# Fitting a nanobody to a HIT domain protein from Katanobacteria

A surface that mixes opposite charges with aromatic rings asks a binder to pair the charges and cover the rings at once. This site, on a HIT domain-containing protein from Katanobacteria, offered lysines, arginines, histidines and phenylalanine on helices, polar strand residues, and an acidic loop. All structures and binding effects here were computed, not measured.

Target sequence: MSDVRYNVVTMVDAEDSIKPCGFCKPEVKETQEIIRTQYSRLIYPLAPTIFENVMVIPIRHVSMIEDLTPEEIVDIFEVVKKVHAYFCKFHNTTAYNLFINNGPSSGQHEQHVHFHFFGRSEDEEISPYKKLKSPDKYPVQALSVDELKRRVHLISTRLG

Starting nanobody: QVQLVESGGGLVQAGGSLRLSCAASGFTVGDNNMRWYRQAPGKEREWVAAIRPEGGSTYYADSVKGRFTISRDNAKNTVYLQMNSLKPEDTAVYYCNVKIAIGDYTLKSYWGQGTQVTVSA

Here is the predicted structure of the unmutated complex.
């Protein structure tokens, strides 16, 4: 369920051995990429759990965190800090969760390292984890292409 | 300089309605998370409602949900609180609030002077 919402563009049923990586497809760059650094990309999800939900990924197609270079690791976490500062400034989120599904058994559906970020605040009406646990009560819907592009553009111009 | 000026408070009978305004200067209302708080005599200030910058999503404390509506007019740089079905327990000074970054991870709260709302039985 949640993996479908994160990368709908590349989901295929019953596909076997060779799948194109969803994150590496050109339409992700066109519609979901907020910023690109030397080693990292910041990606807005197709069906965000909360507005302050983004993904930080390496540019290089790497499936496991253990295969990241030290430079990639540093750059990813520098992006995490920039994202935190952005959401703190514009959304007043002074805390965040950062997590990863690392390896297929954890639920990693795209074999490309991606860290999930949720901005958190004391005045949030409901936590993202409560939404995920109760999808019937708190459905998460895919954004229209226009709204997705609008959010990406807004964040990218403010991140600079 | 950041300034917030509340208005629209007054005396109203239970079941009545009031609309509060918060005129802002020194920052853009549409770019910021705007909030209403209230403080009744002898009680701590409590959060009432919020409106987010992107998409204008709104959030409410349980005690006011369904009765109060927060909105904004970006052209006037003003935030509103429409209060319907007022109860005596809604009696309080109502404050507009914005938190503005003064560092990468540090916010400073700015408050208006407040506007008194009194709901008679």
């Amino acid at each position: 369920m949640s993996d479908v919402r994160y990368n709908v563009v590349t989901m295929v049923d019953a596909e076997d051995s060779i799948k194109p990586c969803g994150f590496c497809k050109p339409e992700v760059k066109e519609t979901q990429e907020i910023i690109r650094t030397q080693y990292s990309r910041l990606i807005y999800p197709l069906a965000p759990t909360i507005f302050e939900n983004v993904m930080v990924i390496p540019i290089r197609h790497v499936s496991m965190i253990e295969d990241l270079t030290p430079e990639e690791i540093v750059d990813i976490f520098e992006v995490v800090k920039k994202v935190h500062a952005y959401f703190c400034k514009f959304h007043n989120t002074t805390a965040y969760n950062l997590f990863i599904n690392n390896g297929p058994s954890s639920g990693q559906h795209e074999q490309h390292v991606h860290f999930h970020f949720f901005g958190r605040s004391e005045d949030e009406e409901i936590s993202p984890y409560k939404k995920l646990k109760s999808p019937d009560k708190y459905p998460v819907q895919a954004l229209s292409v226009d709204e997705l592009k609008r959010r990406v553009h807004l964040i990218s111009t403010r991140l600079g | 300089q950041v300034q917030l000026v509340e208005s629209g408070g007054g005396l109203v009978q239970a079941g009545g309605s009031l609309r509060l305004s918060c005129a802002a200067s020194g920052f853009t209302v549409g770019d910021n998370n705007m909030r209403w708080y209230r403080q009744a005599p002898g009680k701590e200030r409590e959060w009432v409602a919020a409106i987010r910058p992107e998409g204008g999503s709104t959030y409410y404390a349980d005690s006011v949900k369904g009765r109060f509506t927060i909105s904004r007019d970006n052209a006037k740089n003003t935030v509103y609180l429409q209060m319907n079905s007022l109860k005596p327990e809604d009696t309080a000074v109502y404050y507009c609030n914005v938190k503005i970054a003064i560092g990468d991870y540090t916010l400073k709260s700015y408050w208006g002077q407040g506007t008194q709302v009194t709901v008679s039985a």

Numbering runs sequentially along each chain, without an antibody scheme. Swaps always refer to the nanobody, whose binding loops are CDR1, CDR2 and CDR3. The starting design was the first running best.

Trial 1. In Arg52Lys + Glu54Asp + Asp104Lys + Thr106Arg, the best-connected residue replaced was CDR2's Glu54, which had paired with target Arg158, hydrogen-bonded to Tyr86 and His91, and lain against Phe51 and Leu154. The others had only grazed the target. The swaps rendered the binder less sticky in the prediction. No reliable pose emerged, though added positive charge in CDR3 may have suited the lysine-bearing helix poorly.

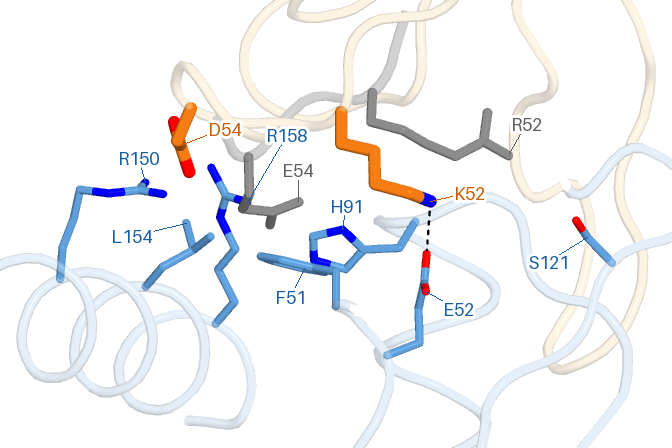
Glu54Asp and Arg52Lys near target Glu52, His91 and Arg158, with old side chains gray, new ones orange and target residues blue. Throughout, dashed lines are the polar contacts of just the one model drawn; the description keeps to bonds found in a majority of the models.

Trial 2. Asn32Tyr + Lys108Tyr replaced CDR1 and CDR3 residues that had no lasting target contact. I read the pair as a non-event for predicted binding, and the running best stayed. Tyr32 merely brushed target Lys89 and Phe90, and Tyr108 found no partner, so the rings probably buried little surface.

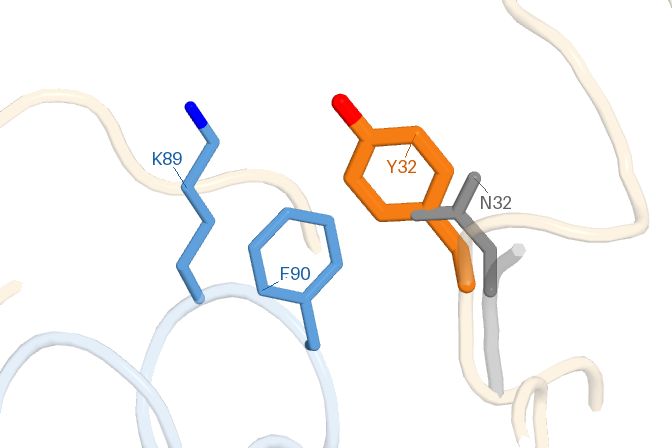
Asn32Tyr beside target Lys89 and Phe90.

Trial 3. Asp31Glu + Ala101Asn altered CDR1's salt bridge to target Arg158 and a small CDR3 contact with Lys89. Against the running best, the variant lost on predicted affinity. Its placement was uncertain. Glutamate keeps the charge but reaches farther, and asparagine is bulkier and more polar than alanine, so either might have fitted badly.

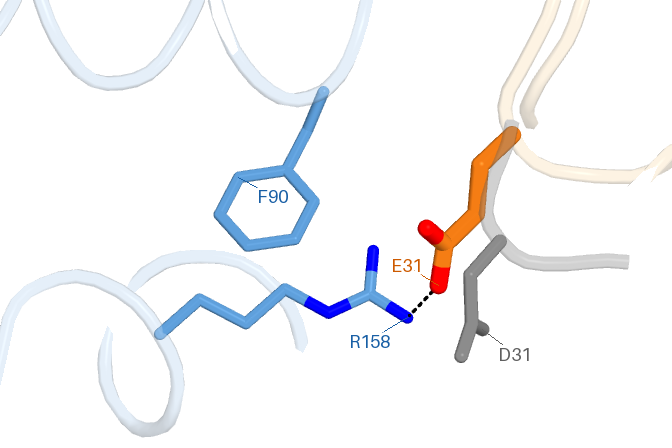
Asp31Glu near target Phe90 and Arg158.

Trial 4. Asn33Pro + Glu54Asp changed a CDR1 residue that skimmed target Phe90, His91 and Asn92, and shortened the acid paired with Arg158. For predicted binding, this was highly beneficial, and it became the running best. Pro33 rested on target His91 and Asn92. Asp54 gave up glutamate's salt bridge but kept Phe51 and made a backbone hydrogen bond with Arg150. Binder Asp31 also settled against Phe90, and Tyr105 hydrogen-bonded to the backbone of Lys81. Proline may have stiffened CDR1 into a snug shape, though neither swap was tested alone.

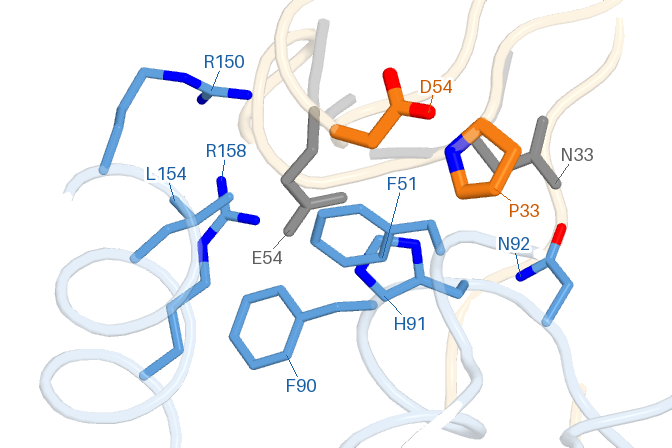
Glu54Asp and Asn33Pro among target Phe51, His91, Asn92, Arg150 and Arg158.

Trial 5. Asn32Tyr + Pro33Ser + Arg52Ala + Asp104Lys involved Pro33's seat on target His91 and Asn92, Arg52's salt bridges to target Glu52 and Glu125, and Asp104's contact with Ala85. Under these swaps, the interface was predicted to become much weaker. No dependable pose remained, perhaps because the variant gave up both loop rigidity and charge pairing.

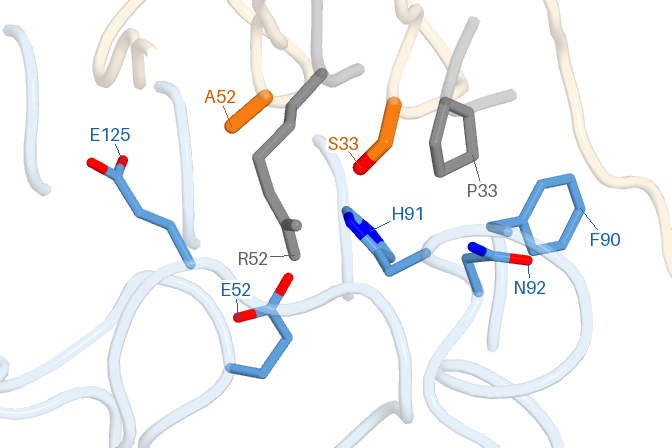
Pro33Ser and Arg52Ala near target Glu52, His91, Asn92 and Glu125.

Trial 6. Pro33Thr + Arg35Tyr + Ala101Tyr + Tyr105His reached across CDR1 and CDR3. Besides the proline, it replaced Arg35, bonded to target Asn92 and Asp123; Ala101, against Lys89; and Tyr105, lying on His84 and Ala85. The set appeared to impair modelled binding severely. The binder could not be placed reliably. Tyrosine cannot supply arginine's charge and might crowd an alanine's space, but no single cause stood out.

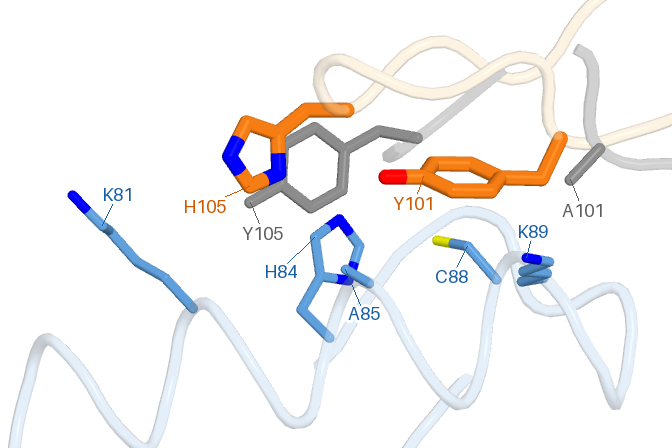
Tyr105His and Ala101Tyr along target Lys81, His84, Ala85 and Lys89.

Trial 7. Asp31Glu + Arg35Lys preserved both charges in CDR1, where Asp31 met target Phe90 and Arg158, and Arg35 met Asn92 and Asp123. The pair left the binder far less sticky in the prediction, with no trustworthy pose. Asp31Glu had also featured in trial 3, which suggested that side-chain length mattered there.

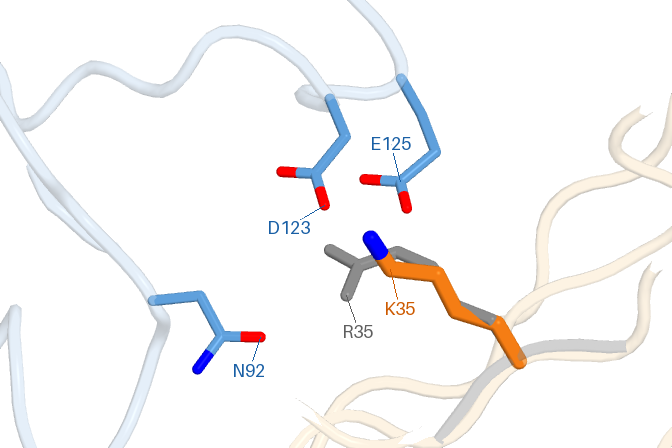
Arg35Lys, laid onto the earlier design's pose, near target Asn92, Asp123 and Glu125.

Trial 8. Arg52Gln + Pro53Ser + Tyr59Phe + Tyr105Ala changed CDR2 residues facing target Glu52, His91 and Glu125, plus the CDR3 ring on the helix. As I see it, this was a large loss for predicted binding. The pose was unresolved. Alanine has neither tyrosine's broad face nor its hydroxyl for the target Lys81 backbone, which plausibly contributed.

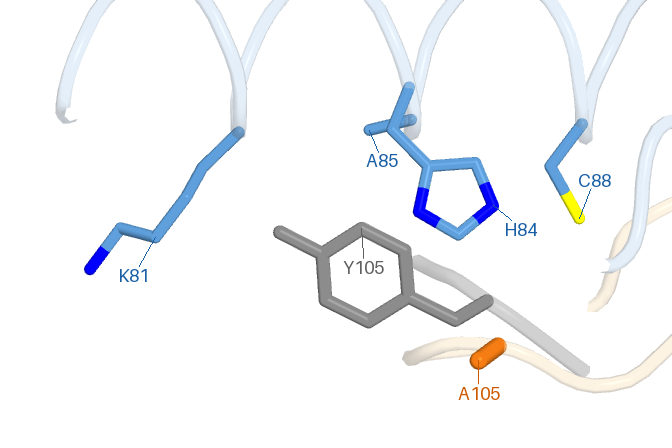
Tyr105Ala, laid onto the earlier design's pose, beside target Lys81, His84 and Ala85.

Trial 9. Asp31Gly + Pro33Tyr + Pro53Leu + Leu107Phe replaced the partner of target Arg158, both prolines touching His91, and the CDR3 leucine resting on Cys88, Asn92 and Thr94. Against the running best, the variant lost heavily on predicted affinity. No convincing complex formed. Glycine cannot make the salt bridge, and the larger residues may have overfilled close contacts.

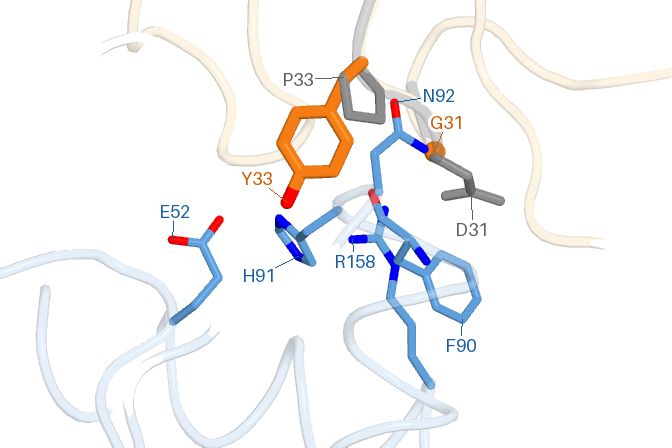
Pro33Tyr and Asp31Gly, laid onto the earlier design's pose, near target Phe90, His91 and Arg158.

Trial 10. Asp31Ser + Asp104Trp removed the acids contacting target Arg158 and Ala85, respectively. For computed binding, this was very harmful, leaving no clear pose. The lost charge pair, a bulky indole against the helix, or both could have been responsible.

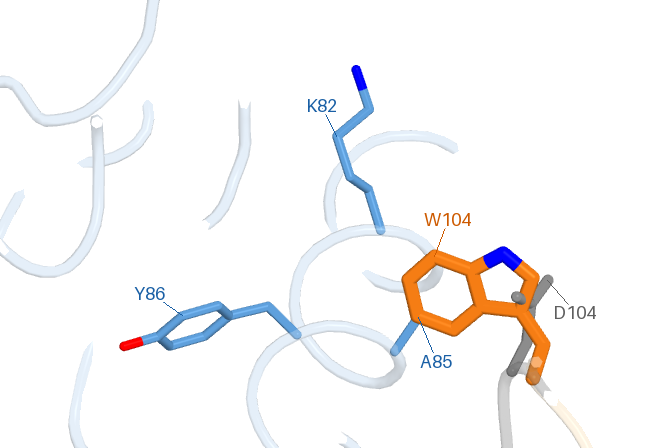
Asp104Trp, laid onto the earlier design's pose, beside target Lys82, Ala85 and Tyr86.

Trial 11. Asn32Tyr + Pro33Asn changed a glancing contact with target Lys89 and Phe90 and restored the original residue over His91 and Asn92. Under this pair, the interface was expected to become much weaker. The pose was again uncertain. Since Tyr32 had been tolerated in trial 2, losing proline was the likelier cause.

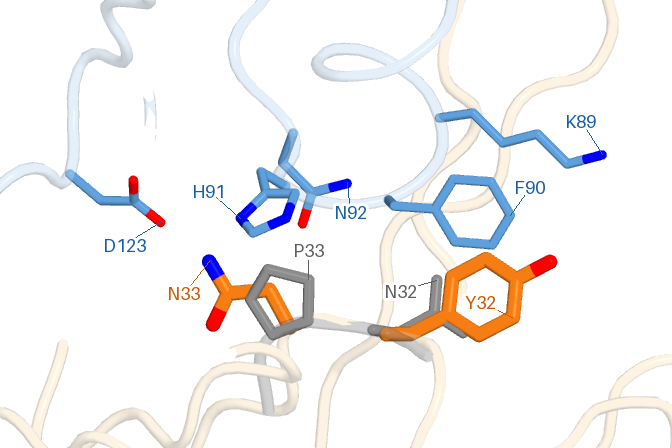
Pro33Asn and Asn32Tyr near target Lys89, Phe90, His91 and Asn92.

Trial 12. Arg35Pro + Pro53Val + Gly55Arg + Leu107Phe altered residues touching target Asp123, His91, Arg150 (faintly) and Cys88, respectively. The combination appeared to impair predicted binding badly, and no credible pose was found. Position 35 lost its charge, while Arg55 may have brought a positive charge too near target Arg150.

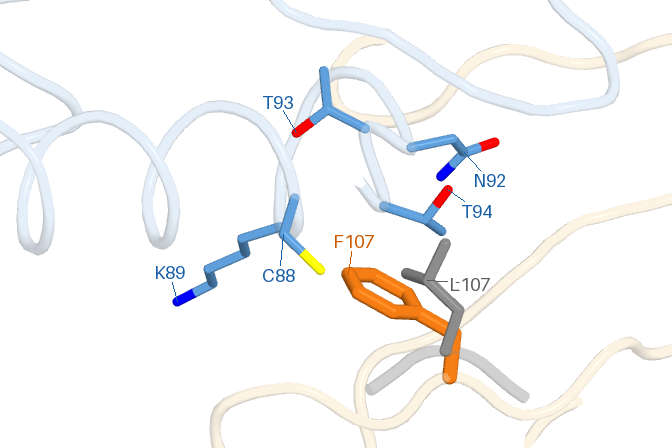
Leu107Phe, laid onto the earlier design's pose, by target Cys88, Asn92 and Thr94.

Trial 13. Arg35Lys + Arg52Phe replaced the arginine bonded to target Asn92 and Asp123 and the one bridging target Glu52 and Glu125. The pair rendered the binder stickier in the prediction and became the running best. Lys35 kept the Asp123 salt bridge but lost the Asn92 hydrogen bond. Phe52 leaned on target His91, and binder Pro53 reached Phe90. Ring packing may have outweighed the lost polar contacts. Lysine's acceptability here also pointed to Asp31Glu as the trouble in trial 7.

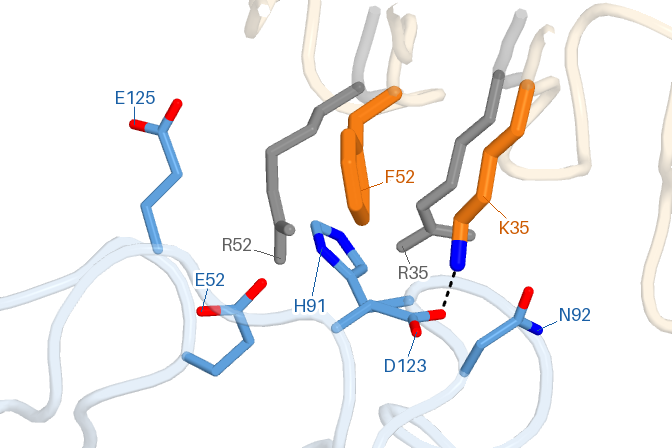
Arg35Lys and Arg52Phe near target Glu52, His91, Asn92 and Asp123.

Trial 14. Pro33Ser + Pro53Glu + Asp54Asn + Tyr105Asp replaced both prolines on target Phe90, the acid against Phe51 and His91, and the tyrosine on His84 and Ala85. To my eye, this was a major loss for predicted binding. No firm pose survived. Exchanging rings for polar or charged groups probably removed packing and made burial costly.

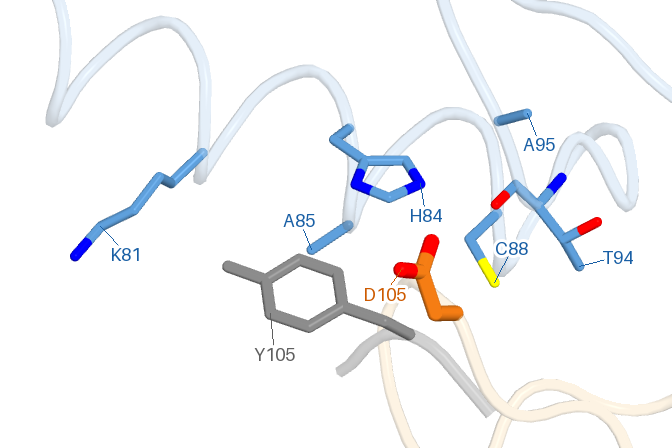
Tyr105Asp, laid onto the earlier design's pose, near target Lys81, His84 and Ala85.

Trial 15. Asn32Tyr + Lys35Arg + Phe52Arg + Gly55Ser restored both arginines, replacing Lys35 at target Asp123 and Phe52 at His91. Asn32 and Gly55 had only brushed Lys89 and Arg150, respectively. Against the running best, the variant won on predicted affinity and took its place. Tyr32 now lay against target Lys89 and Phe90, while binder Asp31, Pro33 and Pro53 left Phe90. Arg35 regained Asn92, and Tyr59 hydrogen-bonded to the backbone of target Asp123. Arg52 and Ser55 had no stable partners. Tyr32 may have packed better in this background than in trial 2, though its share was not isolated.

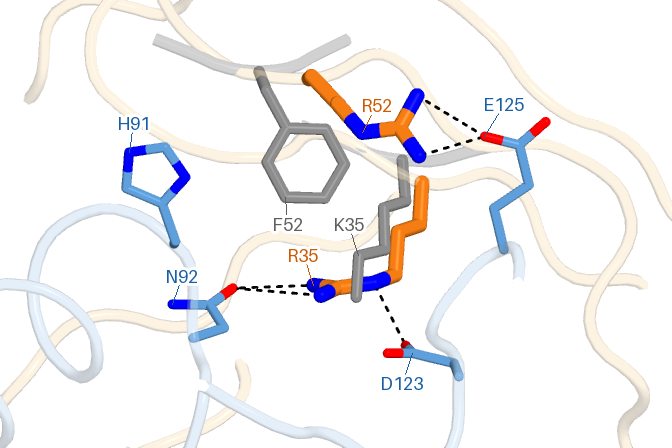
Lys35Arg and Phe52Arg near target His91, Asn92, Asp123 and Glu125.

Trial 16. Asp31Ile + Pro33Tyr + Tyr59Gly + Tyr105Gln changed the residues holding target Arg158, His91, the acidic loop and the His84 helix, respectively. For predicted binding, this was very harmful. The binder had no assured placement, plausibly because contacts in every CDR were disturbed together.

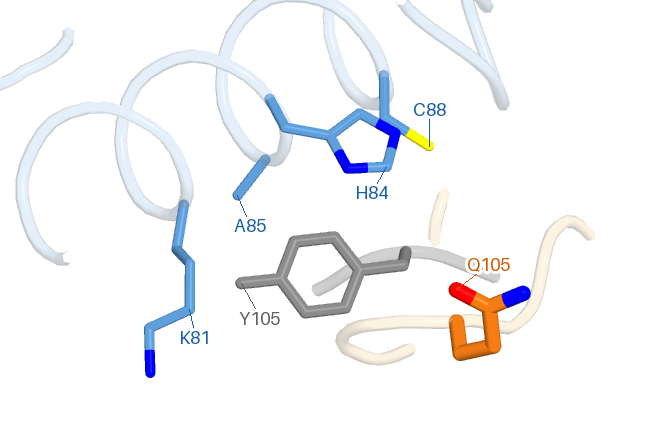
Tyr105Gln, laid onto the earlier design's pose, beside target Lys81, His84 and Ala85.

The overall best came from trial 15 and carried Asn32Tyr + Asn33Pro + Glu54Asp + Gly55Ser relative to the start. It was predicted to bind far better, with a confidently modelled interface.

Final nanobody: QVQLVESGGGLVQAGGSLRLSCAASGFTVGDYPMRWYRQAPGKEREWVAAIRPDSGSTYYADSVKGRFTISRDNAKNTVYLQMNSLKPEDTAVYYCNVKIAIGDYTLKSYWGQGTQVTVSA

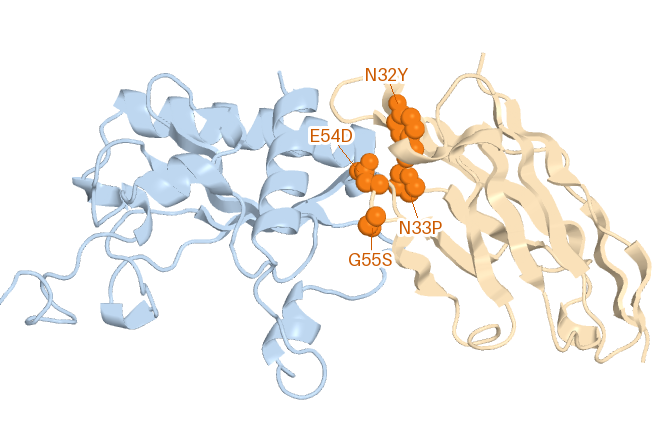
The whole final complex, with the target pale blue, the binder pale orange and side chains differing from the start as orange spheres.

The predictions favored opposite charges at either side of this site. Short acids at binder positions 31 and 54 paired with target Arg158 in the final design, while Arg35 and Lys99 met Asp123. Lysine also served at 35, though arginine added a hydrogen bond to Asn92. Between these, the predictions favored close packing: Pro33 and Pro53 on target His91, Tyr32 over Lys89 and Phe90, small Ala101 against Lys89, and Leu107 on Cys88, Asn92 and Thr94. Tyr59 and Tyr105 each combined ring packing with a hydrogen bond to the target backbone, at Asp123 and Lys81 respectively. Position 52 accepted arginine or phenylalanine.

The predictions disfavored replacing Asp31, even with glutamate, exchanging either proline or Tyr105, enlarging Ala101 or Leu107, removing the charge at 35, and putting lysine or tryptophan at 104. Because every trial combined swaps, these cautions rest on recurring patterns rather than isolated effects.